# Side chains at the interface of a DUF4440 minibinder

An arginine juts from a helix of the target, a DUF4440 domain-containing protein, offering a binder both a charged tip to pair with and a long stem to lean against.

Target sequence: MDRGGLGFNRCDGYRRLYLSQRNSHMKRVIPYIVITVALLSFAFGQSAIQKESGNSKSEQEVRQAIGKYRAALLRRDIPAMQQIWTDDYFFVTAAGEMLTKAQHLANLKSGTTTLESINEEEELKVRIHQNTAVATSRVTIKGQYSGQQTSGQYRSIHIWVKGPTGWQLVANQLTALTPK

Starting 93-residue minibinder: DYSDLEKLEIVINSDSDEADIEIEFISDGKVLHIYTQHVTGLPKGEAAIKVNLTDTLKKLPKDVKNLVLVIIVTIKGKTNYILVDPDGKPASN

Backbone model:
Amino acid sequence: MDRGGLGFNRCDGYRRLYLSQRNSHMKRVIPYIVITVALLSFAFGQSAIQKESGNSKSEQEVRQAIGKYRAALLRRDIPAMQQIWTDDYFFVTAAGEMLTKAQHLANLKSGTTTLESINEEEELKVRIHQNTAVATSRVTIKGQYSGQQTSGQYRSIHIWVKGPTGWQLVANQLTALTPK
Amino acid sequence: DYSDLEKLEIVINSDSDEADIEIEFISDGKVLHIYTQHVTGLPKGEAAIKVNLTDTLKKLPKDVKNLVLVIIVTIKGKTNYILVDPDGKPASN
Repeated sequence: MDRGGLGFNRCDGYRRLYLSQRNSHMKRVIPYIVITVALLSFAFGQSAIQKESGNSKSEQEVRQAIGKYRAALLRRDIPAMQQIWTDDYFFVTAAGEMLTKAQHLANLKSGTTTLESINEEEELKVRIHQNTAVATSRVTIKGQYSGQQTSGQYRSIHIWVKGPTGWQLVANQLTALTPK
Repeated sequence: DYSDLEKLEIVINSDSDEADIEIEFISDGKVLHIYTQHVTGLPKGEAAIKVNLTDTLKKLPKDVKNLVLVIIVTIKGKTNYILVDPDGKPASN
């Protein structure tokens, strides 16, 4: 029987992967905006749905960048991280330690930073300020950072800046969310 | 041998009737292929999503080594990222 990172059974020729949906609190604003855009699309086609506003386009770009970053982090993709992080990037761990880009890359390379999963507990929030974006999330993480067990729930904050090749991550901080 | 990855069943527990699935196929840290699937008609509560990757695995290079997957599931705007390897262990460096 093979084992994955999340509860795993083999049945009927299919390898099962269990995914927990813990928090289904959806902000009504987002579903309401989608409904309103659909009504306007009936009148004007695609103008409200296409990512044509500067803030809406930048927000979608940052959401995509965060997704690519998280996937690259899980697969420990060193070349991708070198492009995603600015030269002066830093990470503040949940233990309060500050890691430079070089230190974080070394930890990924050695495997002392190894993540098994990242699960969003609420929708990602992105706020655009010209060429800077502040993103916050609440996530459950399984794995370790710098050899420290980091499995648990966290609030993260990201600072992204738009450079010539796209959005890059300048700063990341995790704050542990204590159960109870 | 990666035949154990051909047929996956992703079990979710939600009140959503739809989900988006993206699967990155990775060899030695590089993404070789991305599979996508949009699912509708899911029952409330526990649901099992069947994913057949037989044809996708045939598209990979024949000499692929150290294959792992990053499975990305989005349900009602919340995204979940899961690293999966053939034997439940981290991929070797």

All structures and binding effects here are computed, not measured.

That arginine, Arg75, meets binder Glu24, Ile26 and Val31. The binder's sixth strand pairs with target Glu116 to Glu120, and its first strand with target Arg15 to Leu19. Each variant of the binder is compared with the parent sequence, the best design so far.

## N80K

What does lysine do in place of Asn80 on the sixth strand? Predicted affinity falls. The side chain stays against target Asn119 but trades Leu19 for Ile33 as the binder shifts. A long, charged group may fit here less well than a compact amide.

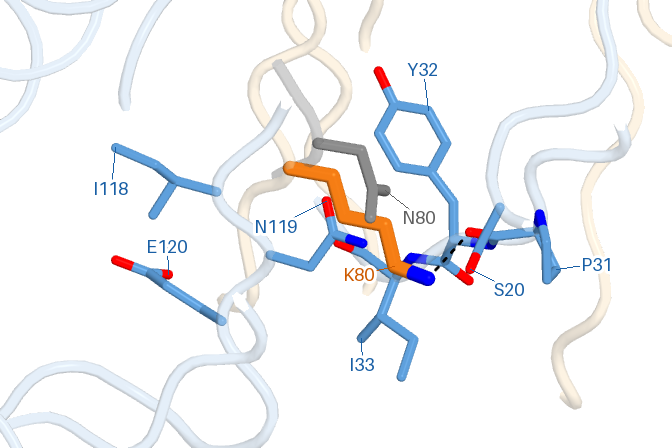
N80K near target Ile33 and Asn119, with the old side chain gray, the new one orange and target residues blue. Dashes in these pictures mark polar contacts in a single prediction; only those that persist from model to model count as bonds in the text.

## K76L

Does leucine at loop position 76 matter? Predicted binding is essentially unchanged. Lysine grazes target Glu123, whereas leucine rests on Val37. Binder Ile82 also leaves target Leu6, perhaps offsetting the new nonpolar contact.

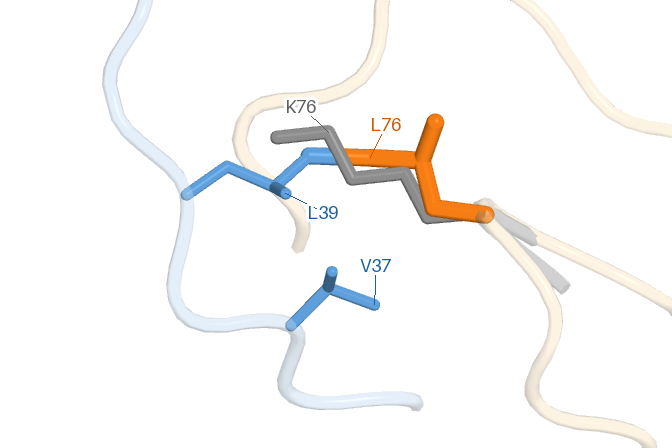
K76L with target Val37 and Leu39, the old binder overlaid on the new pose.

## I12W/N80L

How do tryptophan in the first strand and leucine in the sixth fare? The variant is predicted to bind far worse. Trp12 only brushes target Leu19, where isoleucine sits snugly. Leu80 still meets target Leu19 and Asn119 but lacks the polar amide. Either mutation could be responsible.

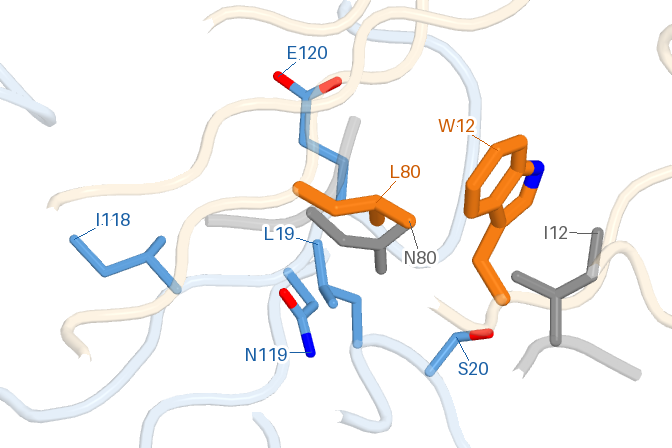
I12W/N80L near target Leu19, Ser20 and Asn119.

## N13Q/L83W

What if Asn13 and Leu83 both grow? Predicted affinity falls sharply, and no reliable complex emerges. In the parent sequence, Asn13 skims target Gln21, while Leu83 nestles against Leu74 and Glu116. Tryptophan may crowd that spot, though its effect is not isolated.

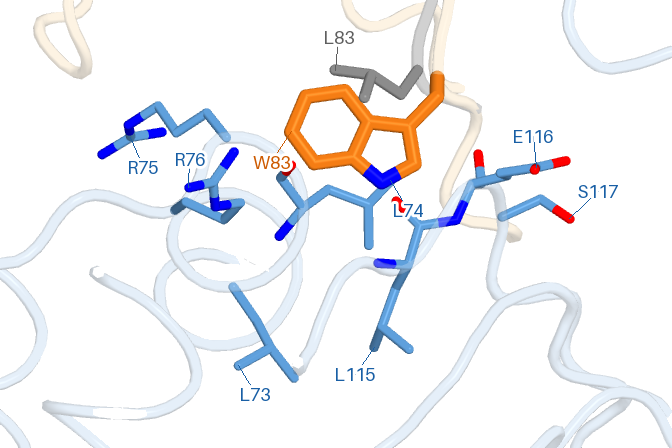
L83W overlaid on the earlier pose, beside target Leu74 and Glu116.

## D15N/T79E

What comes of removing an acid at 15 and adding one at 79? Predicted binding stays about level. Position 15 has no lasting partner either way. Glu79 keeps the backbone bonds to target Glu120 and gains a salt bridge with Arg70, but repulsion from Glu120 may cancel the benefit.

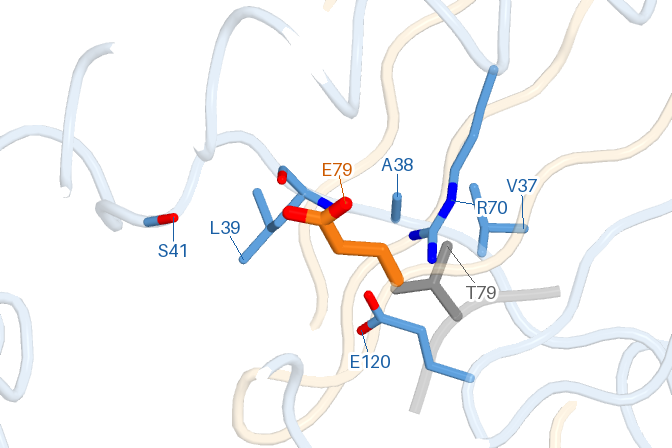
T79E with target Arg70 and Glu120.

## N80D

Can aspartate stand in for Asn80? Predicted binding is greatly reduced, and the binder's placement becomes uncertain. Asparagine lies against target Leu19 and Asn119. Aspartate has nearly the same shape, so the likely cost is a partly buried charge near target Glu120.

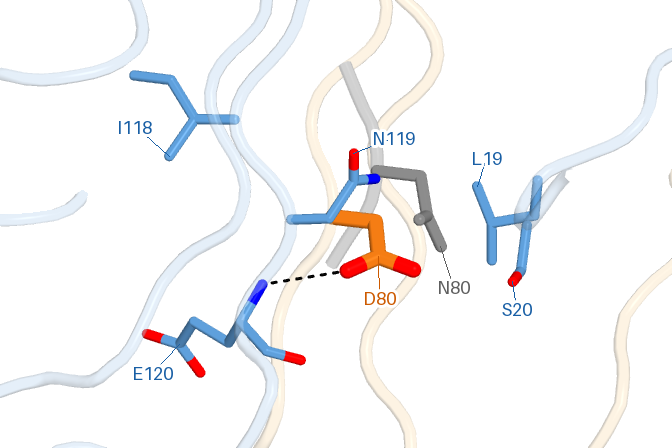
N80D with target Leu19, Asn119 and Glu120.

## D4A/N80D

What if alanine at loop position 4 accompanies Asp80? This variant is also predicted to bind much worse, with no dependable pose. Alanine cannot make Asp4's salt bridge to target Arg10, but N80D alone is enough to explain the drop.

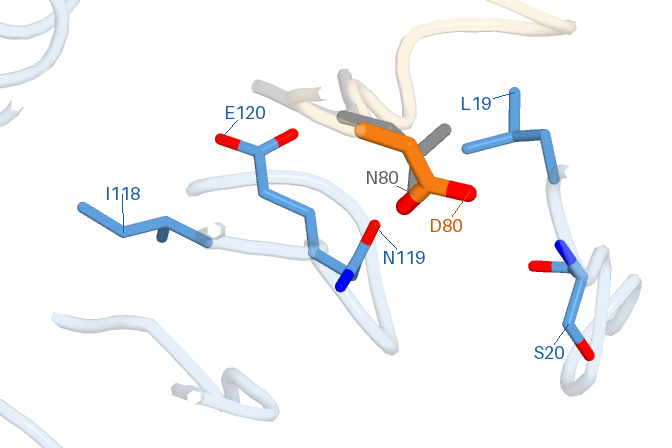
N80D overlaid on the earlier pose, near target Leu19 and Asn119.

## D4A/L8I

How does Ala4 fare alongside isoleucine at 8? Predicted affinity rises, and this becomes the parent sequence. The bridge to target Arg10 disappears, Ile8 touches Arg15 more lightly than leucine does, and binder Val11 loses its backbone bonds to target Leu17 and Leu19. These losses do not explain the gain.

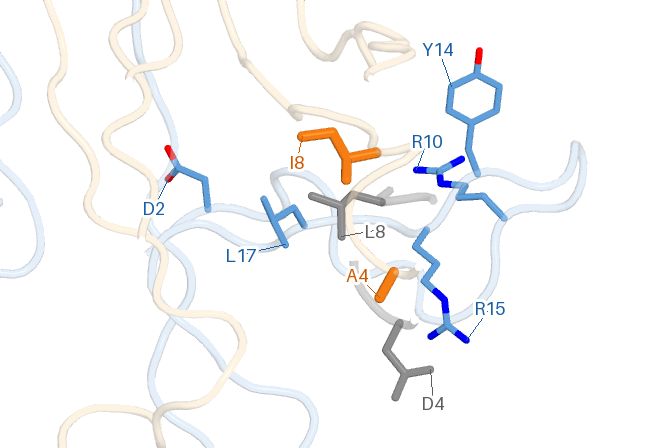
D4A/L8I with target Arg10, Tyr14, Arg15 and Leu17.

## I8L/T74E

What follows from restoring Leu8 and placing glutamate at 74 in the fifth strand? Predicted binding is reduced. Leu8 settles on target Leu17 and some first-strand pairing returns, while position 74 still has no steady target contact. The contacts leave this result unexplained.

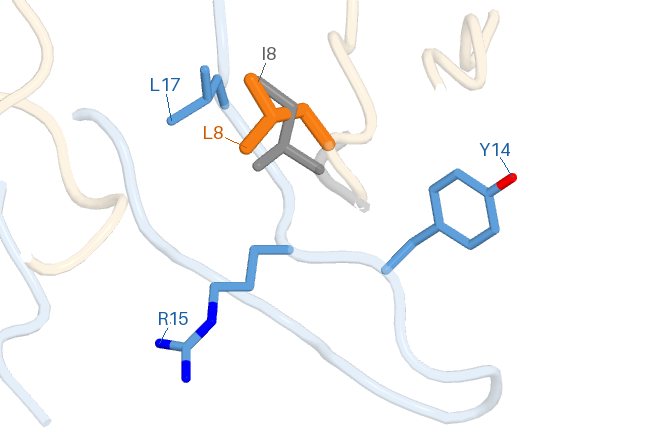
I8L beside target Tyr14, Arg15 and Leu17.

## D20T/Y81I

What happens with threonine at 20 and isoleucine at 81? Predicted affinity falls steeply, and the binder cannot be placed reliably. Asp20, on the second strand, has no stable target partner, whereas Tyr81 covers target Gly67, Arg70 and Ile118. Losing a broad ring over the space left by glycine is the likelier cause.

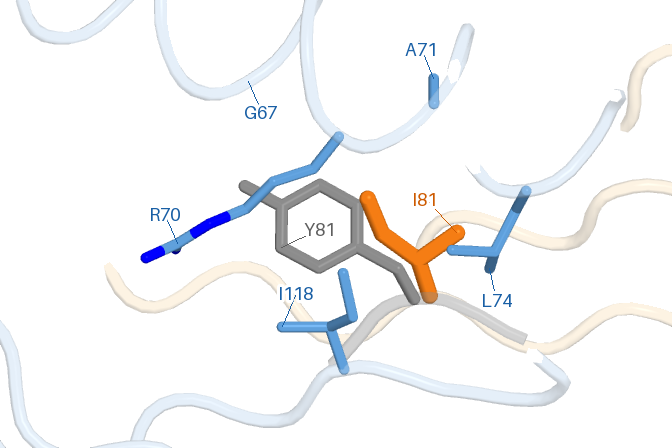
Y81I with target Gly67, Arg70 and Ile118.

## T79Y/Y81E

Suppose tyrosine goes to 79 and glutamate to 81? The variant is predicted to bind far worse, without a trustworthy pose. Thr79 holds target Glu120 through its backbone, while Tyr81 also lies against the helix. Ring loss at 81 is again suspect, although bulk at 79 may contribute.

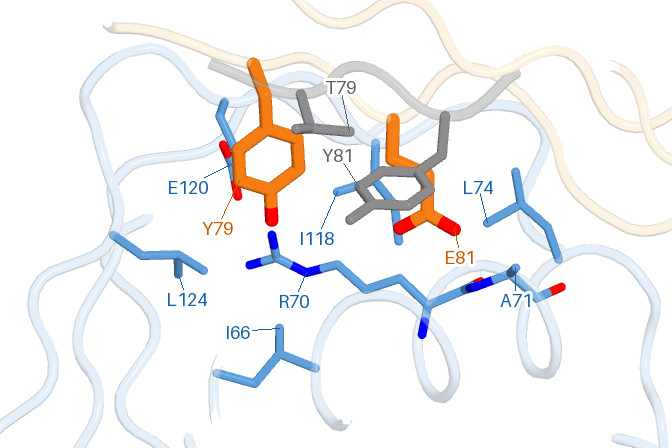
T79Y/Y81E overlaid on the earlier pose, near target Arg70, Ile118 and Glu120.

## A48V/L83V

What do valines at 48 and 83 do? Predicted binding is sharply reduced. Position 48, on the fourth strand, loses a faint contact with target Arg16, while Val83 retains Leu74 and Glu116. Valine may fill leucine's space less fully, but the contacts single out neither mutation.

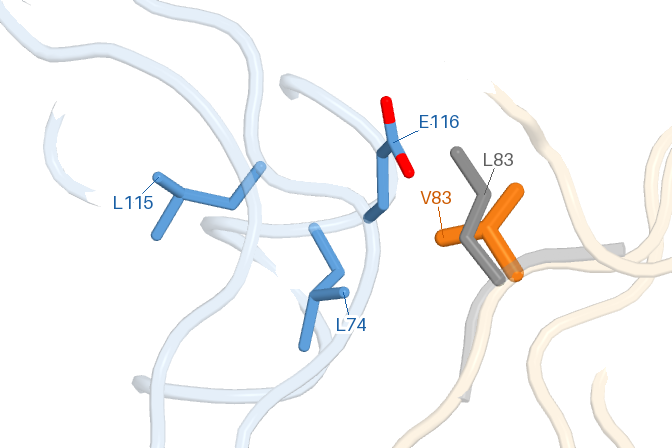
L83V with target Leu74 and Glu116, the old binder overlaid on the new pose.

## I26V

Does trimming Ile26 on the second strand make a difference? Predicted affinity rises substantially, and Val26 joins the parent sequence. Like isoleucine, it presses on target Arg75, which binder Val70 now reaches too. The smaller side chain plausibly lets the sheet settle around the arginine's stem.

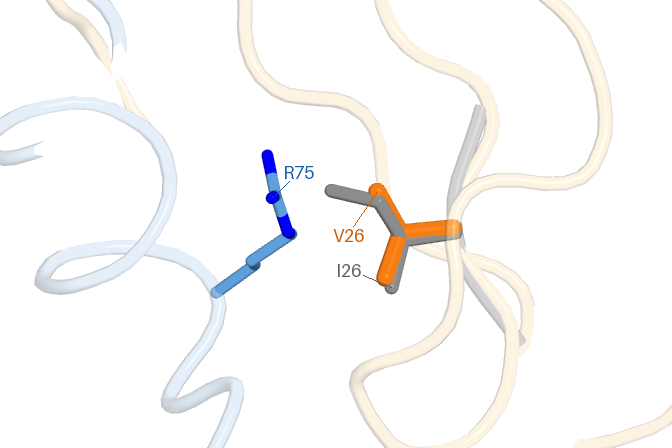
I26V with target Arg75, the old binder overlaid on the new pose.

## I12V/V68R

What about valine at 12 with arginine at 68 on the fifth strand? The variant is predicted to bind better, and both mutations carry forward. Position 12, by now beside target Val37, grazes it before and after. Arg68 adds a glancing contact with target Arg75, and binder Ala91 leaves target Glu116. None of this clearly accounts for the improvement.

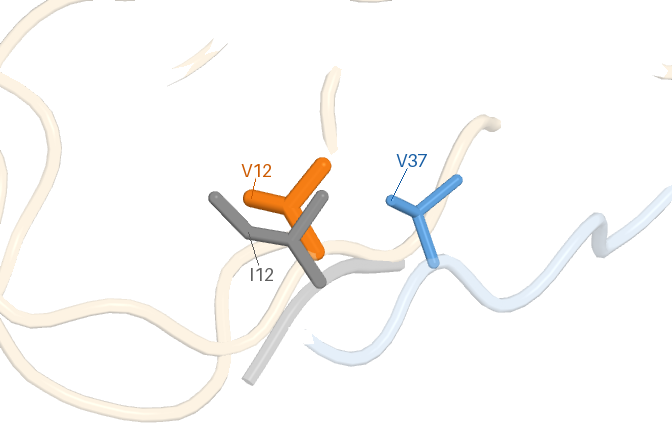
I12V beside target Val37.

## D15S

How does serine compare with Asp15 on the first strand? Predicted binding is about the same, so the parent sequence stays. Both residues merely brush target Ser41, suggesting that charge matters little at this edge.

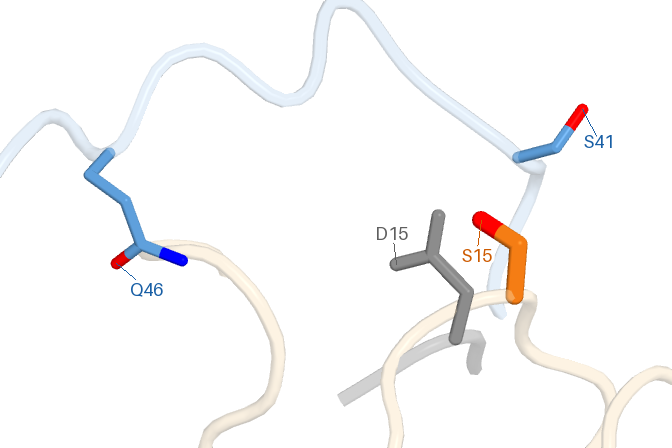
D15S with target Ser41 and Gln46.

## K78W/T79R

What do tryptophan at 78 and arginine at 79 bring to the sixth strand? Predicted affinity falls. Trp78 still lies along target Glu121 to Glu123, but lacks lysine's complementary charge and its hydrogen bonds to the Leu40 and Glu121 backbones. That loss may outweigh Arg79's new bond to the backbone of target Arg63.

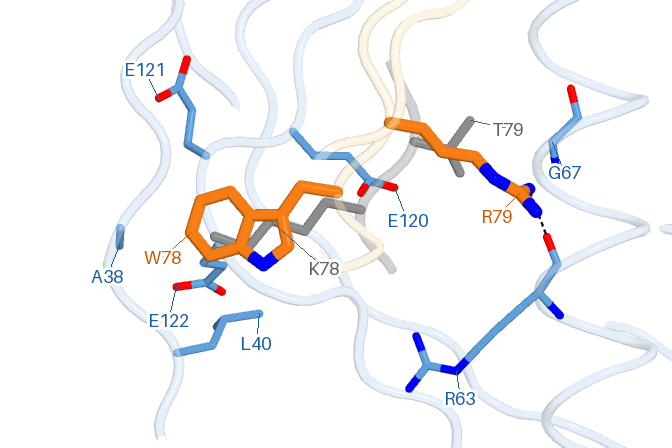
K78W/T79R with target Leu40, Arg63, Glu120 and Glu121.

## I75Y

What does tyrosine do in place of Ile75 on the fifth strand? Predicted binding is effectively unchanged. The side chain swaps target Leu39 for Leu19, and the first strand engages Tyr14, Arg16 and Leu17 again. One leucine contact may simply substitute for another.

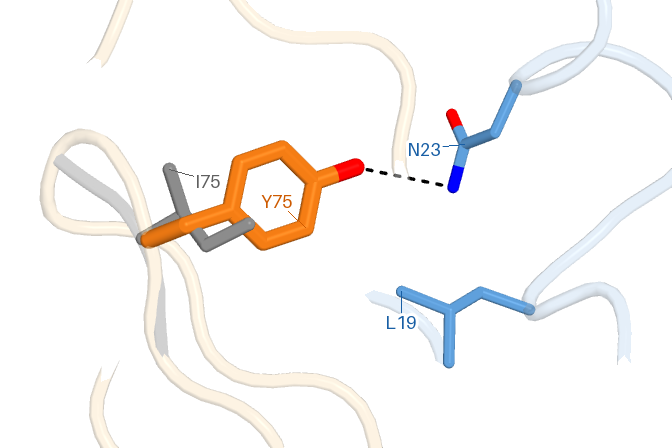
I75Y with target Leu19 and Asn23, the old binder overlaid on the new pose.

## K76Y/N93S

How do tyrosine at 76 and serine at 93, both in loops, fare? Predicted affinity holds roughly steady, and neither is kept. Position 76 still skims target Glu123. Ser93 keeps the backbone bond to target Glu116 and trades a hydrogen bond with Gln149 for another with Glu116, apparently an even exchange.

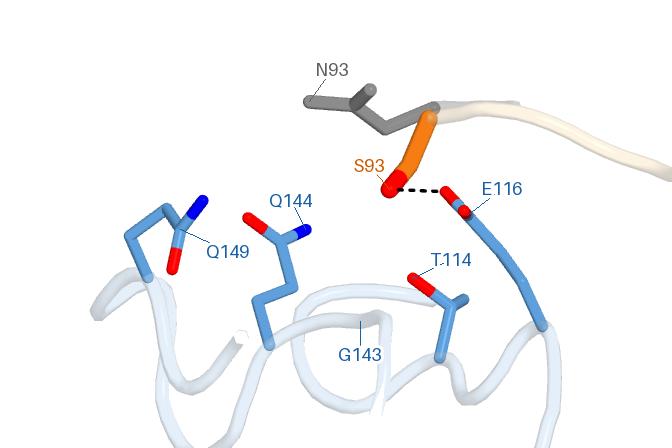
N93S with target Glu116 and Gln149.

## What the predictions favor

The best design, D4A/L8I/I12V/I26V/V68R, is predicted to bind far better than the start.

Its sequence: DYSALEKIEIVVNSDSDEADIEIEFVSDGKVLHIYTQHVTGLPKGEAAIKVNLTDTLKKLPKDVKNLRLVIIVTIKGKTNYILVDPDGKPASN

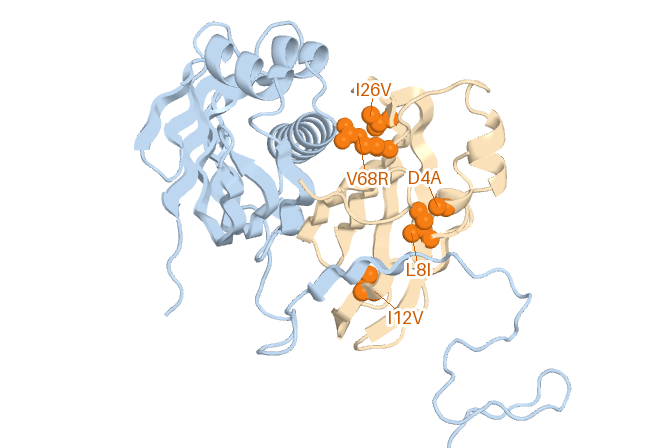
The final complex, with the target pale blue, the binder pale orange and side chains changed from the start as orange spheres.

The predictions favor a sixth strand paired with target Glu116, Ile118 and Glu120. Along it, binder Lys78 offers positive charge to an acidic loop, Asn80 a neutral amide, Tyr81 a ring over target Gly67, and Leu83 a medium-sized nonpolar group against target Leu74. Charge at 80 is disfavored, especially aspartate. Replacing Lys78 or Tyr81, or resizing Leu83, also looks risky, though that evidence comes from paired mutations.

Around target Arg75, the favored arrangement is a salt bridge from binder Glu24 and compact valines at 26, 31 and 70, avoiding the larger isoleucine at 26.

In the final model, binder Glu9 and Val11 pair through their backbones with target Ile33, Ile35 and Val37, while binder Lys7 and Lys50 rest on target Tyr32. This partner segment changes between variants, so the Arg75 helix and the Glu116 to Glu120 strand are the more consistent predicted anchors.